# Redesigning an antibody Fv against a Eubacteriales immunoglobulin-like domain-containing protein

Target sequence: MAVQSVEGTKITVHINYSADDPAIFGADYILEIKKGQKWYSLPVKDGIMFTSIGYQLKKGDSLPWSTDFEILYGKLSAGHYRIIKSFRIEPQQETSKEYFISAEFLIS

Starting Fv, numbered sequentially along each chain: VH: EVKLQESGPGLVAPSQSLSITCTVSGFSLTTYDVNWVRQPPGKGLEWLGMINTKGKTLYNSALKSRLSISKDNSKSQVFLKMNSLQTDDTARYYCAREPVIPTSDDRDYWGQGTSVTVSS VL: DIELTQSPASLAVSLGQRATISCRASKSVIIDDHDMLFWYQQKPGQPPKLLIYLASNRASGVPDRFWGSGSGTDFTLNIHPVEEEDAATYYCQHQGYSHFTFGAGTKLEIK

A model of the two together, with the target as the first chain:
């Protein structure tokens, strides 16, 4: 996953999926800010939540995904950030495993 | 096979509380959201609330003060509780699995609903 | 909160003709470049069934004679050609950040 663009409070990422097993991800995400060598969670607005609208990923899928982070996080100050998305692989095994992928971006 | 089934009290006196259990099979509550919807006899659909895969809830703002939704992932059960029932809460209560939006092969699934009558 | 206004409240359509059902939102339903607008069919004695997701996409198993159109605030469900099994009530639904809303429904009868 890589950040394709940031326009105001709208972020677009590009997702490429090459694993053999199908996966599901939702509209949910986390923003963190980098301070020094560490990443810190940003506060979220209360009373707002994304639904778990799921997107299925298959081997070879390549797609953009966009969100307006102002809804959950407001406007961001200048800084070094990352957007984190989770996805779950539909396993042959009994227990599914959650994976995290991130992409870094700058606010000037 | 994906299946949802509601179980509730049938008849409830005014001012009392309603508890309905949605038992699911064929999918994990850690993978899909569940919605609660009601339908008064002869009337339209009303969304009550939902619980997501992480256990976070949203509620219909008009009903929020009276609603509680929770779940037990290990038992494959979702719970609806509503307090201070009145006669206009008489309805068929459904649980439904959230539509999954990226694939043409995924469908919504609904229970058949459970009828709740609020009467003295 | 978004309000959804469906029109008409009921309609009767001859077999083989087109049925057109309108849904208007009080404000834009666009979230992350998607129209968060859905159409459901409910036959008497049955739970609802999803027909259209994200304004214009048919759910699995839904025939091509159902299609949705529109964006932002004004949406349409079309059924052409109308068949006997299409007699049902149709609901539009919005899924937002903090609230889901159903329209009041449109009853379709075959005349």
């Amino acid at each position: 996953m890589a950040v394709q663009s940031v326009e105001g409070t709208k972020i677009t990422v590009h997702i490429n999926y090459s694993a053999d097993d199908p996966a599901i991800f939702g509209a949910d995400y986390i923003l963190e800010i980098k301070k020094g060598q560490k990443w810190y969670s940003l506060p979220v607005k209360d009373g707002i939540m994304f639904t778990s609208i799921g997107y299925q990923l298959k081997k070879g899928d390549s797609l953009p995904w966009s969100t307006d982070f102002e809804i959950l996080y407001g406007k961001l100050s200048a800084g070094h950030y990352r957007i984190i998305k989770s996805f779950r692989i539909e396993p042959q095994q009994e227990t599914s495993k959650e994976y995290f992928i991130s992409a870094e971006f700058l606010i000037s | 096979e994906v299946k949802l089934q509601e179980s509730g009290p049938g008849l409830v006196a005014p001012s009392q509380s309603l508890s309905i259990t949605c038992t699911v099979s064929g999918f994990s509550l850690t993978t899909y959201d569940v919605n609660w919807v009601r339908q008064p006899p002869g009337k339209g659909l009303e969304w009550l609330g939902m619980i997501n895969t992480k256990g976070k809830t949203l509620y219909n703002s008009a009903l929020k003060s009276r609603l509680s939704i929770s779940k037990d992932n290990s038992k494959s059960q979702v719970f609806l509780k509503m307090n201070s029932l009145q006669t206009d809460d008489t309805a068929r209560y459904y649980c439904a699995r959230e539509p999954v939006i990226p694939t043409s092969d995924d469908r919504d699934y609904w229970g058949q609903g459970t009828s709740v009558t609020v009467s003295s | 909160d978004i309000e959804l206004t469906q029109s008409p409240a009921s309609l009767a359509v001859s077999l083989g003709q087109r049925a057109t059902i309108s849904c208007r939102a009080s404000k834009s339903v666009i979230i992350d470049d998607h129209d968060m607008l859905f159409w459901y069919q409910q036959k008497p004695g049955q739970p609802p069934k999803l027909l259209i997701y994200l304004a214009s996409n048919r759910a699995s198993g839904v025939p091509d004679r159902f299609w949705g159109s529109g964006s932002g605030t004004d949406f349409t469900l079309n059924i052409h050609p109308v068949e006997e099994e299409d007699a049902a009530t149709y609901y539009c639904q919005h899924q937002g950040y903090s609230h889901f809303t159903f329209g009041a429904g449109t009853k379709l009868e075959i005349k």

All structures and effects on binding described here were predicted by computer, not measured.

## Round 1

VH Asp33Gln and Thr103Asp left predicted affinity about the same. In CDR-H1, Gln33 gained contact with target Ser52, while CDR-H3 position 103 left target Gln56. The pose shifted, and VH Val100 replaced Ile101 as backbone partner of target Gly54. Gains and losses may have cancelled, and the starting Fv remained the working design.

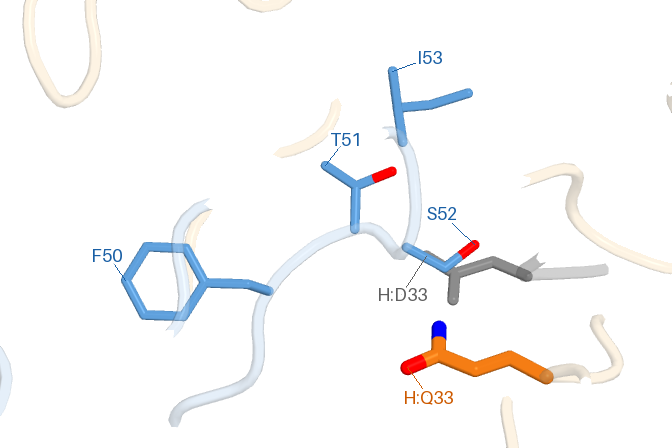
VH Asp33Gln, with the old side chain gray, the new one orange and target Phe50 to Ile53 blue. Only one of the repeated predictions is pictured each time, with dashes for its possible hydrogen bonds; the discussion ignores those that don't recur across predictions.

## Round 2

VL Asp33Pro and Phe100Ile came out behind in the prediction. Proline could not keep the CDR-L1 salt bridge to target Lys10, and Phe100 had made no steady contact. Without a reliable model of the complex, the cause remained uncertain.

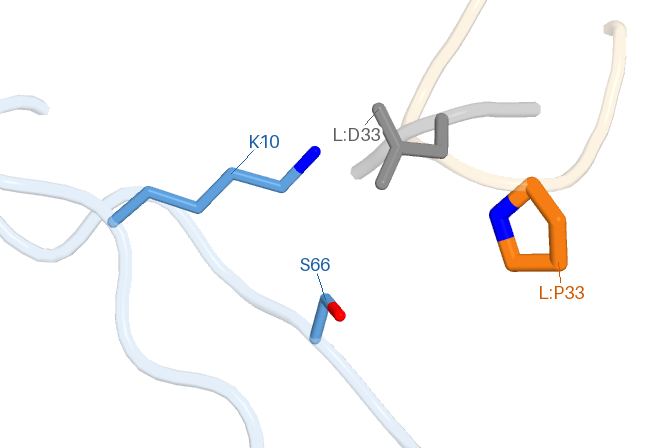
VL Asp33Pro with target Lys10 and Ser66.

## Round 3

With VH Pro102Ile in CDR-H3, predicted affinity rose. Proline had only grazed target Gly54 and Gln56, whereas isoleucine settled against Ile53 and Gly54, and neighbouring VH Ile101 gained packing with target Ser52. The larger hydrophobic side chain probably covered this patch better. The change entered the working design.

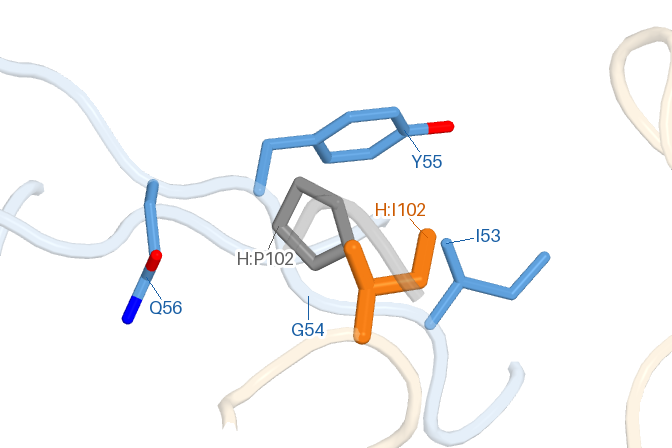
VH Pro102Ile with target Ile53 to Gln56.

## Round 4

VH Thr31Arg and Asp33Arg made binding more likely, by the model. Neither CDR-H1 position had steadily touched the target. Arg31 now hydrogen-bonded to target Ser96 and the Pro91 backbone, and lay against Arg88 despite their like charges. Arg33 bonded to the backbone of target Phe50.

Long hydrogen-bond donors apparently reached acceptors that shorter residues could not, although neither arginine was tested alone. Both were kept.

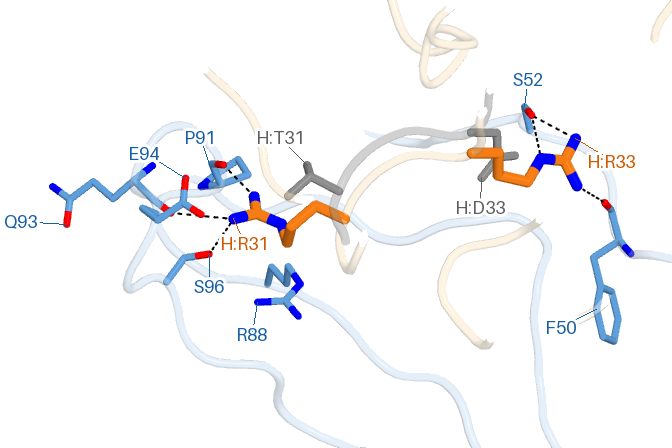
VH Thr31Arg and Asp33Arg with target Phe50, Arg88, Pro91 and Ser96.

## Round 5

VH Thr103Asn finished about level in the prediction and was not adopted. Both small polar residues merely brushed target Gln56, suggesting that neither contributed much.

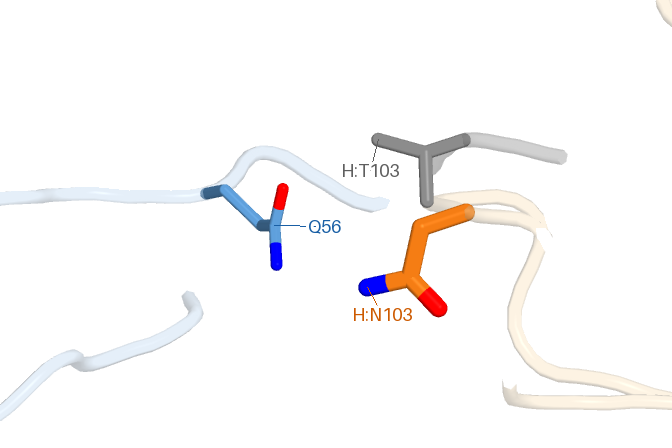
VH Thr103Asn with target Gln56.

## Round 6

VL Asp33Trp lowered predicted affinity. The aspartate no longer had a steady partner, and tryptophan spread across target Lys10, Ser66 and Thr67. However, VH Arg31 lost its contacts with target Arg88 and Pro91, so accommodating the bulky ring may have unsettled another part of the interface.

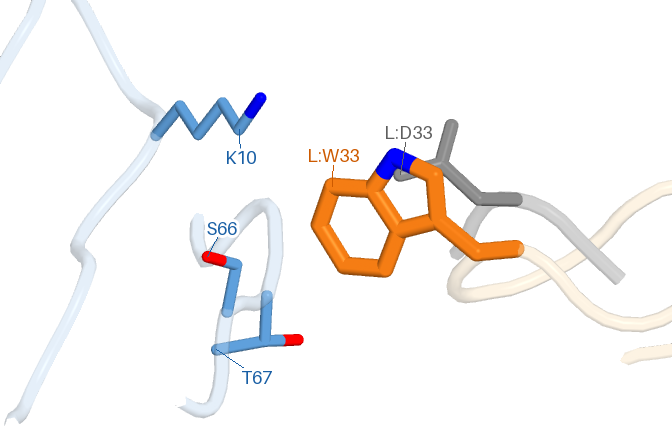
VL Asp33Trp with target Lys10, Ser66 and Thr67.

## Round 7

VL Asp32Leu and His34Gln, both in CDR-L1, fell behind the working design in the prediction. Leucine rested on target Ile53 and Thr67, where aspartate had skimmed Ser66 and Thr67, and glutamine preserved histidine's contact with Ile53. This packing perhaps failed to compensate as VH Arg31 let go of target Arg88 and Pro91, and VH Leu58 of target Ile48.

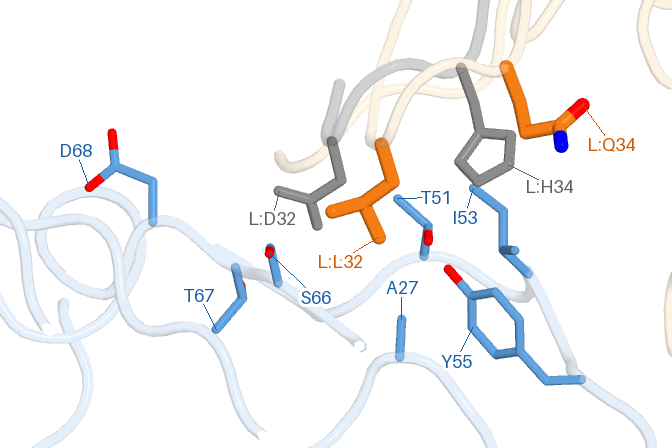
VL Asp32Leu and His34Gln with target Ile53, Tyr55, Ser66 and Thr67.

## Round 8

After VH Arg31Glu and Leu58Ile, the model judged binding less likely. Glutamate might have been expected to attract target Arg88, but it scarcely reached that residue and lacked arginine's hydrogen bonds to Pro91 and Ser96. In CDR-H2, Ile58 held target Gly47 and Met49 but lost Ile48. Either change could have been responsible.

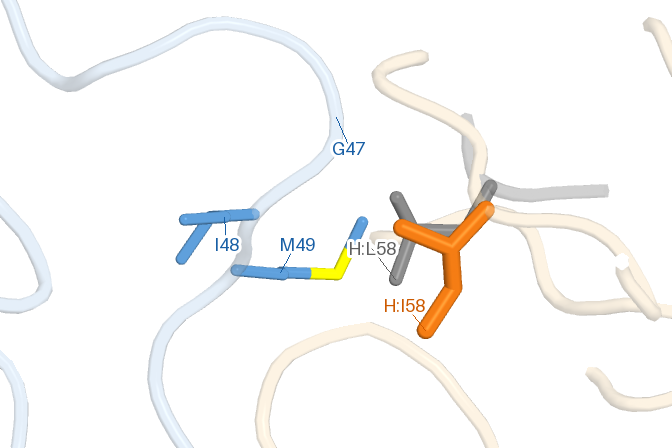
VH Leu58Ile with target Gly47, Ile48 and Met49.

## Round 9

VH Leu58Phe was paired with VL Asp32Ile, and predicted affinity fell. Phenylalanine covered target Gly47 to Met49 as leucine had, while isoleucine turned a glancing contact into packing along target Ser66 to Asp68. Although other contacts formed, VH Arg31 lost its bond to target Pro91, and VH Asn52 left target Met49. The cost could not be assigned to one change.

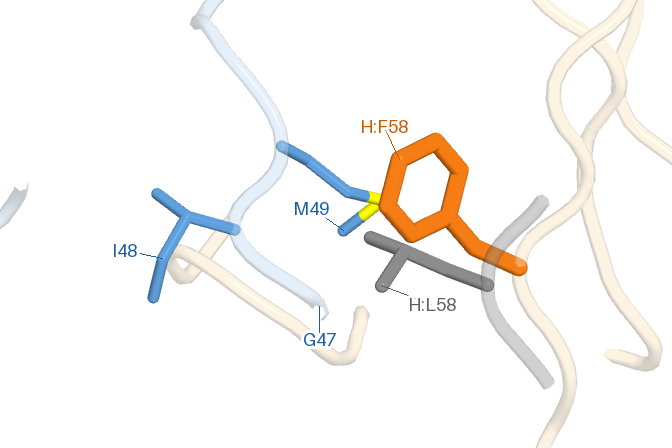
VH Leu58Phe with target Gly47, Ile48 and Met49.

## Round 10

VL Asp32Arg alone sent predicted affinity sharply down. Arginine bonded to the backbone of target Ser66, which aspartate had only grazed, but VH Arg31 again lost target Pro91. Since leucine and isoleucine had also accompanied declines, VL position 32 seemed to prefer a short acidic side chain, though the contacts did not explain so large a fall.

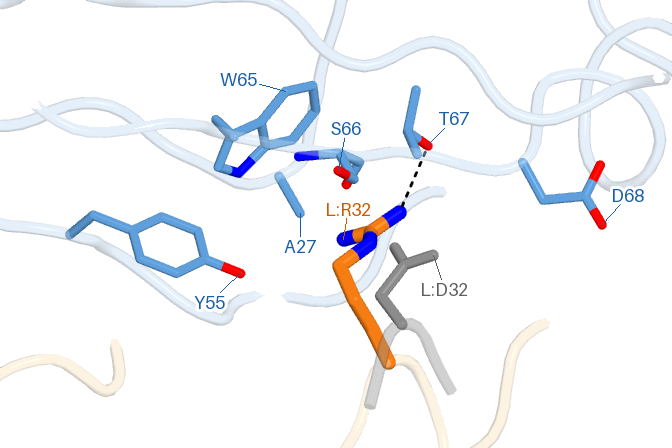
VL Asp32Arg with target Trp65 to Asp68.

## Round 11

VH Ile102His and VL Tyr97Ile left the Fv less likely to bind, by the model. Histidine made only light contact with target Gly54 and Gln56, where isoleucine had packed. In CDR-L3, Ile97 retained target Ile48, Ile71 and the backbone bond to Met49, but lost Thr51 and Leu72. Poorer packing at either site was a plausible cause.

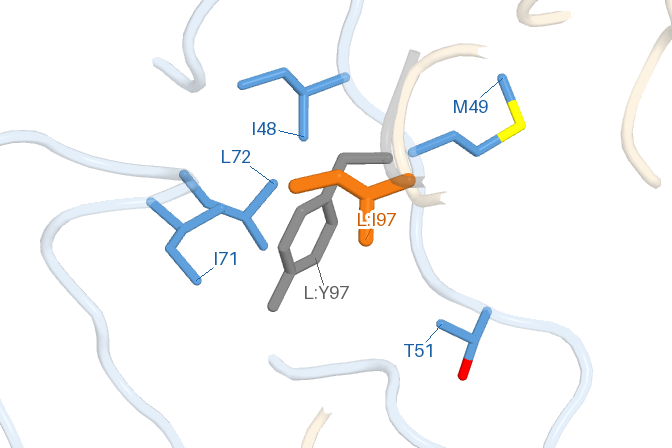
VL Tyr97Ile with target Ile48, Met49, Thr51, Ile71 and Leu72.

## Round 12

VH Arg31Lys and Leu58Phe hardly moved the prediction and were set aside. Lysine gave up arginine's hydrogen bonds and just brushed target Ser96, while phenylalanine kept leucine's partners. New contacts, including a bond from VL Asp32 to target Thr67, may have compensated. Losing the bond to target Pro91 therefore could not by itself explain the earlier declines.

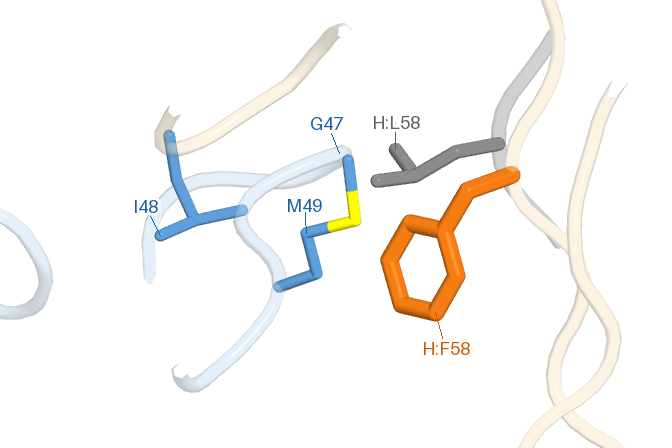
VH Leu58Phe with target Gly47 to Met49.

## Round 13

With VH Pro99Ile and Ile101Pro in CDR-H3, predicted affinity held about steady. Position 99 still skimmed target Ser52. Pro101, which has no backbone NH, lost the backbone bonds to target Ser52 and Gly54 but leaned on Ile53, possibly an even trade. Neither change was kept.

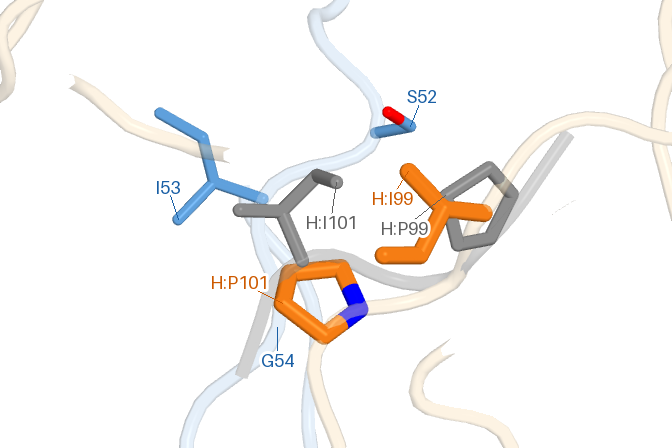
VH Pro99Ile and Ile101Pro with target Ser52, Ile53 and Gly54.

## Round 14

VH Thr103Tyr roughly tied with the working design in the prediction and was not retained. Threonine had hardly reached target Gln56, whereas tyrosine lay against Ile24, Gln56, Pro91 and Gln92 and hydrogen-bonded to Gln92. Why these added contacts brought no benefit was unclear.

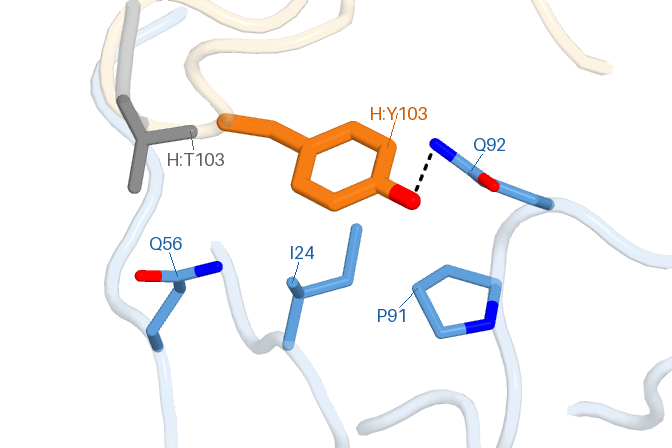
VH Thr103Tyr with target Ile24, Gln56, Pro91 and Gln92, the old binder superimposed on the new pose.

## Round 15

VH Ile102Pro and VL Asp32Leu came out far behind in the prediction. Proline kept target Gly54 but lost Gln56, and leucine rested on target Thr67. VH Arg31 and Leu58 shed the same contacts as in round 7. Undoing round 3 probably compounded the cost of removing the aspartate.

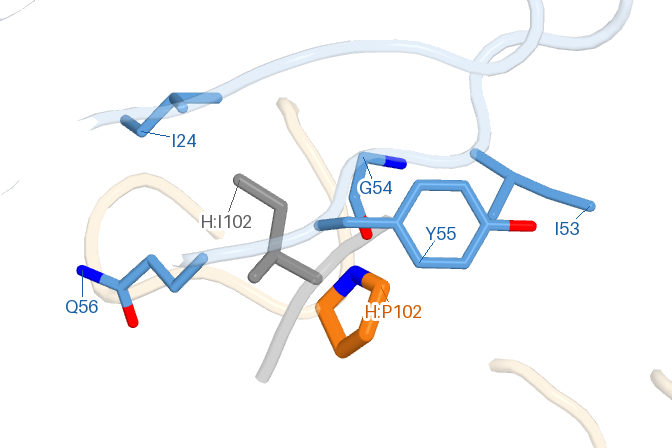
VH Ile102Pro with target Ile24 and Ile53 to Gln56.

## Round 16

VH Glu98Tyr and VL Ile31Ser came out ahead in the prediction. In CDR-H3, tyrosine gave up glutamate's hydrogen bond to target Ser52 and found no steady partner. In CDR-L1, serine only grazed target Thr51 and Ile53, where isoleucine had pressed against Thr51.

The smaller residue may have helped neighbouring VL Asp32 regain its bond to target Thr67, but the contacts did not clearly explain the gain. Both changes were carried forward.

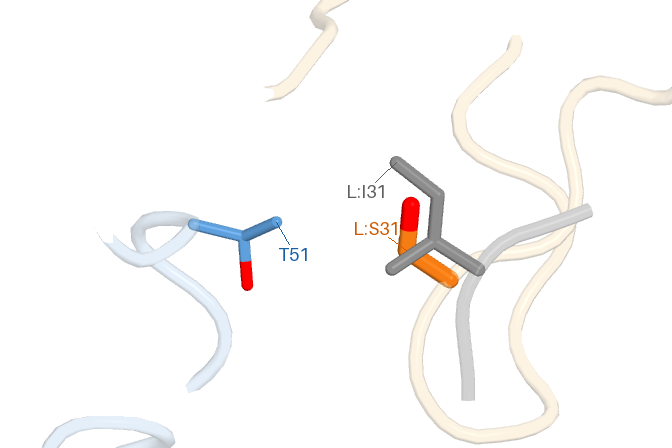
VL Ile31Ser with target Thr51.

## Round 17

With VH Asn52Asp and VL Met36Asn, predicted affinity fell steeply. In CDR-H2, position 52 still lay against target Met49, but in CDR-L1, asparagine scarcely reached target Thr51 and Ile53, which methionine had covered. Lost hydrophobic packing, a new charge beside target Met49, or both may have been responsible. The pair was dropped.

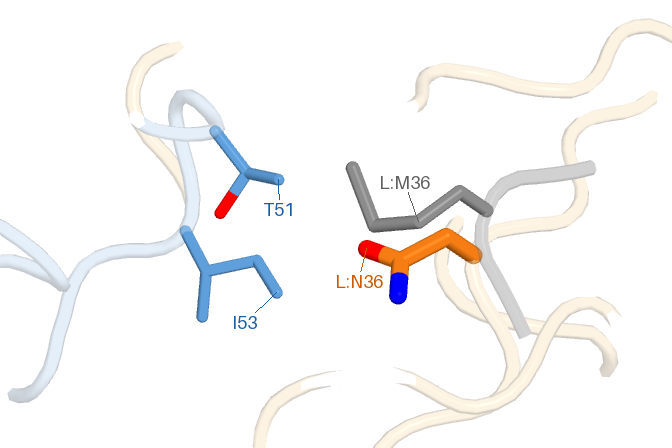
VL Met36Asn with target Thr51 and Ile53.

## The final design

The best design came from round 16 and carried VH Thr31Arg, Asp33Arg, Glu98Tyr and Pro102Ile with VL Ile31Ser. It stood far ahead of the start in the prediction, with an interface modelled at moderate confidence.

Final sequence: VH: EVKLQESGPGLVAPSQSLSITCTVSGFSLTRYRVNWVRQPPGKGLEWLGMINTKGKTLYNSALKSRLSISKDNSKSQVFLKMNSLQTDDTARYYCARYPVIITSDDRDYWGQGTSVTVSS VL: DIELTQSPASLAVSLGQRATISCRASKSVISDDHDMLFWYQQKPGQPPKLLIYLASNRASGVPDRFWGSGSGTDFTLNIHPVEEEDAATYYCQHQGYSHFTFGAGTKLEIK

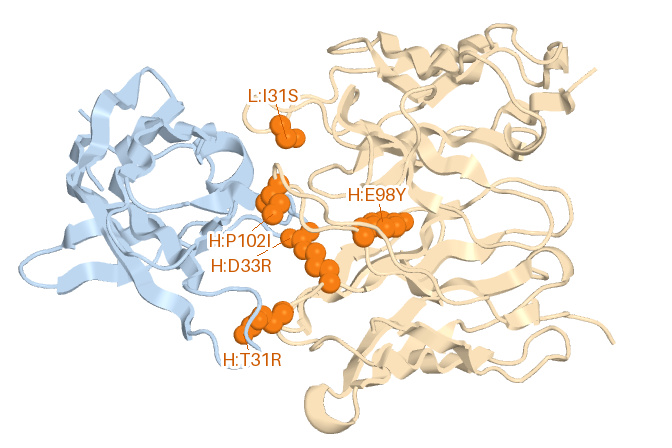
The final complex, with the target pale blue, the binder pale orange and side chains that differ from the start as orange spheres.

## What the target wants from a binder

The predictions favored hydrophobic cover along target Gly47 to Tyr55. VH Leu58 lay over Gly47 to Met49, VL Met36 over Thr51 and Ile53, and VH Ile102 over Gly54 and Tyr55. The aromatic VL Tyr97 extended from this stretch to target Ile71 and Leu72. Of these residues, only Ile102 had its benefit isolated.

They also favored long hydrogen-bond donors at VH 31 and 33, reaching target Ser96 and the Pro91 and Phe50 backbones, and a short acidic VL Asp32 beside target Thr67. VH Tyr98 and VL Ser31 were favored as a pair, while VH 103 showed no preference among the residues tried.

The predictions argued against replacing VL Asp32 or placing tryptophan at VL 33. Less directly, they disfavored shortening VL Met36 or Tyr97 and putting acidic residues at VH 31 or 52. Extra local contacts did not reliably raise predicted affinity, so each change had to be judged across the whole interface.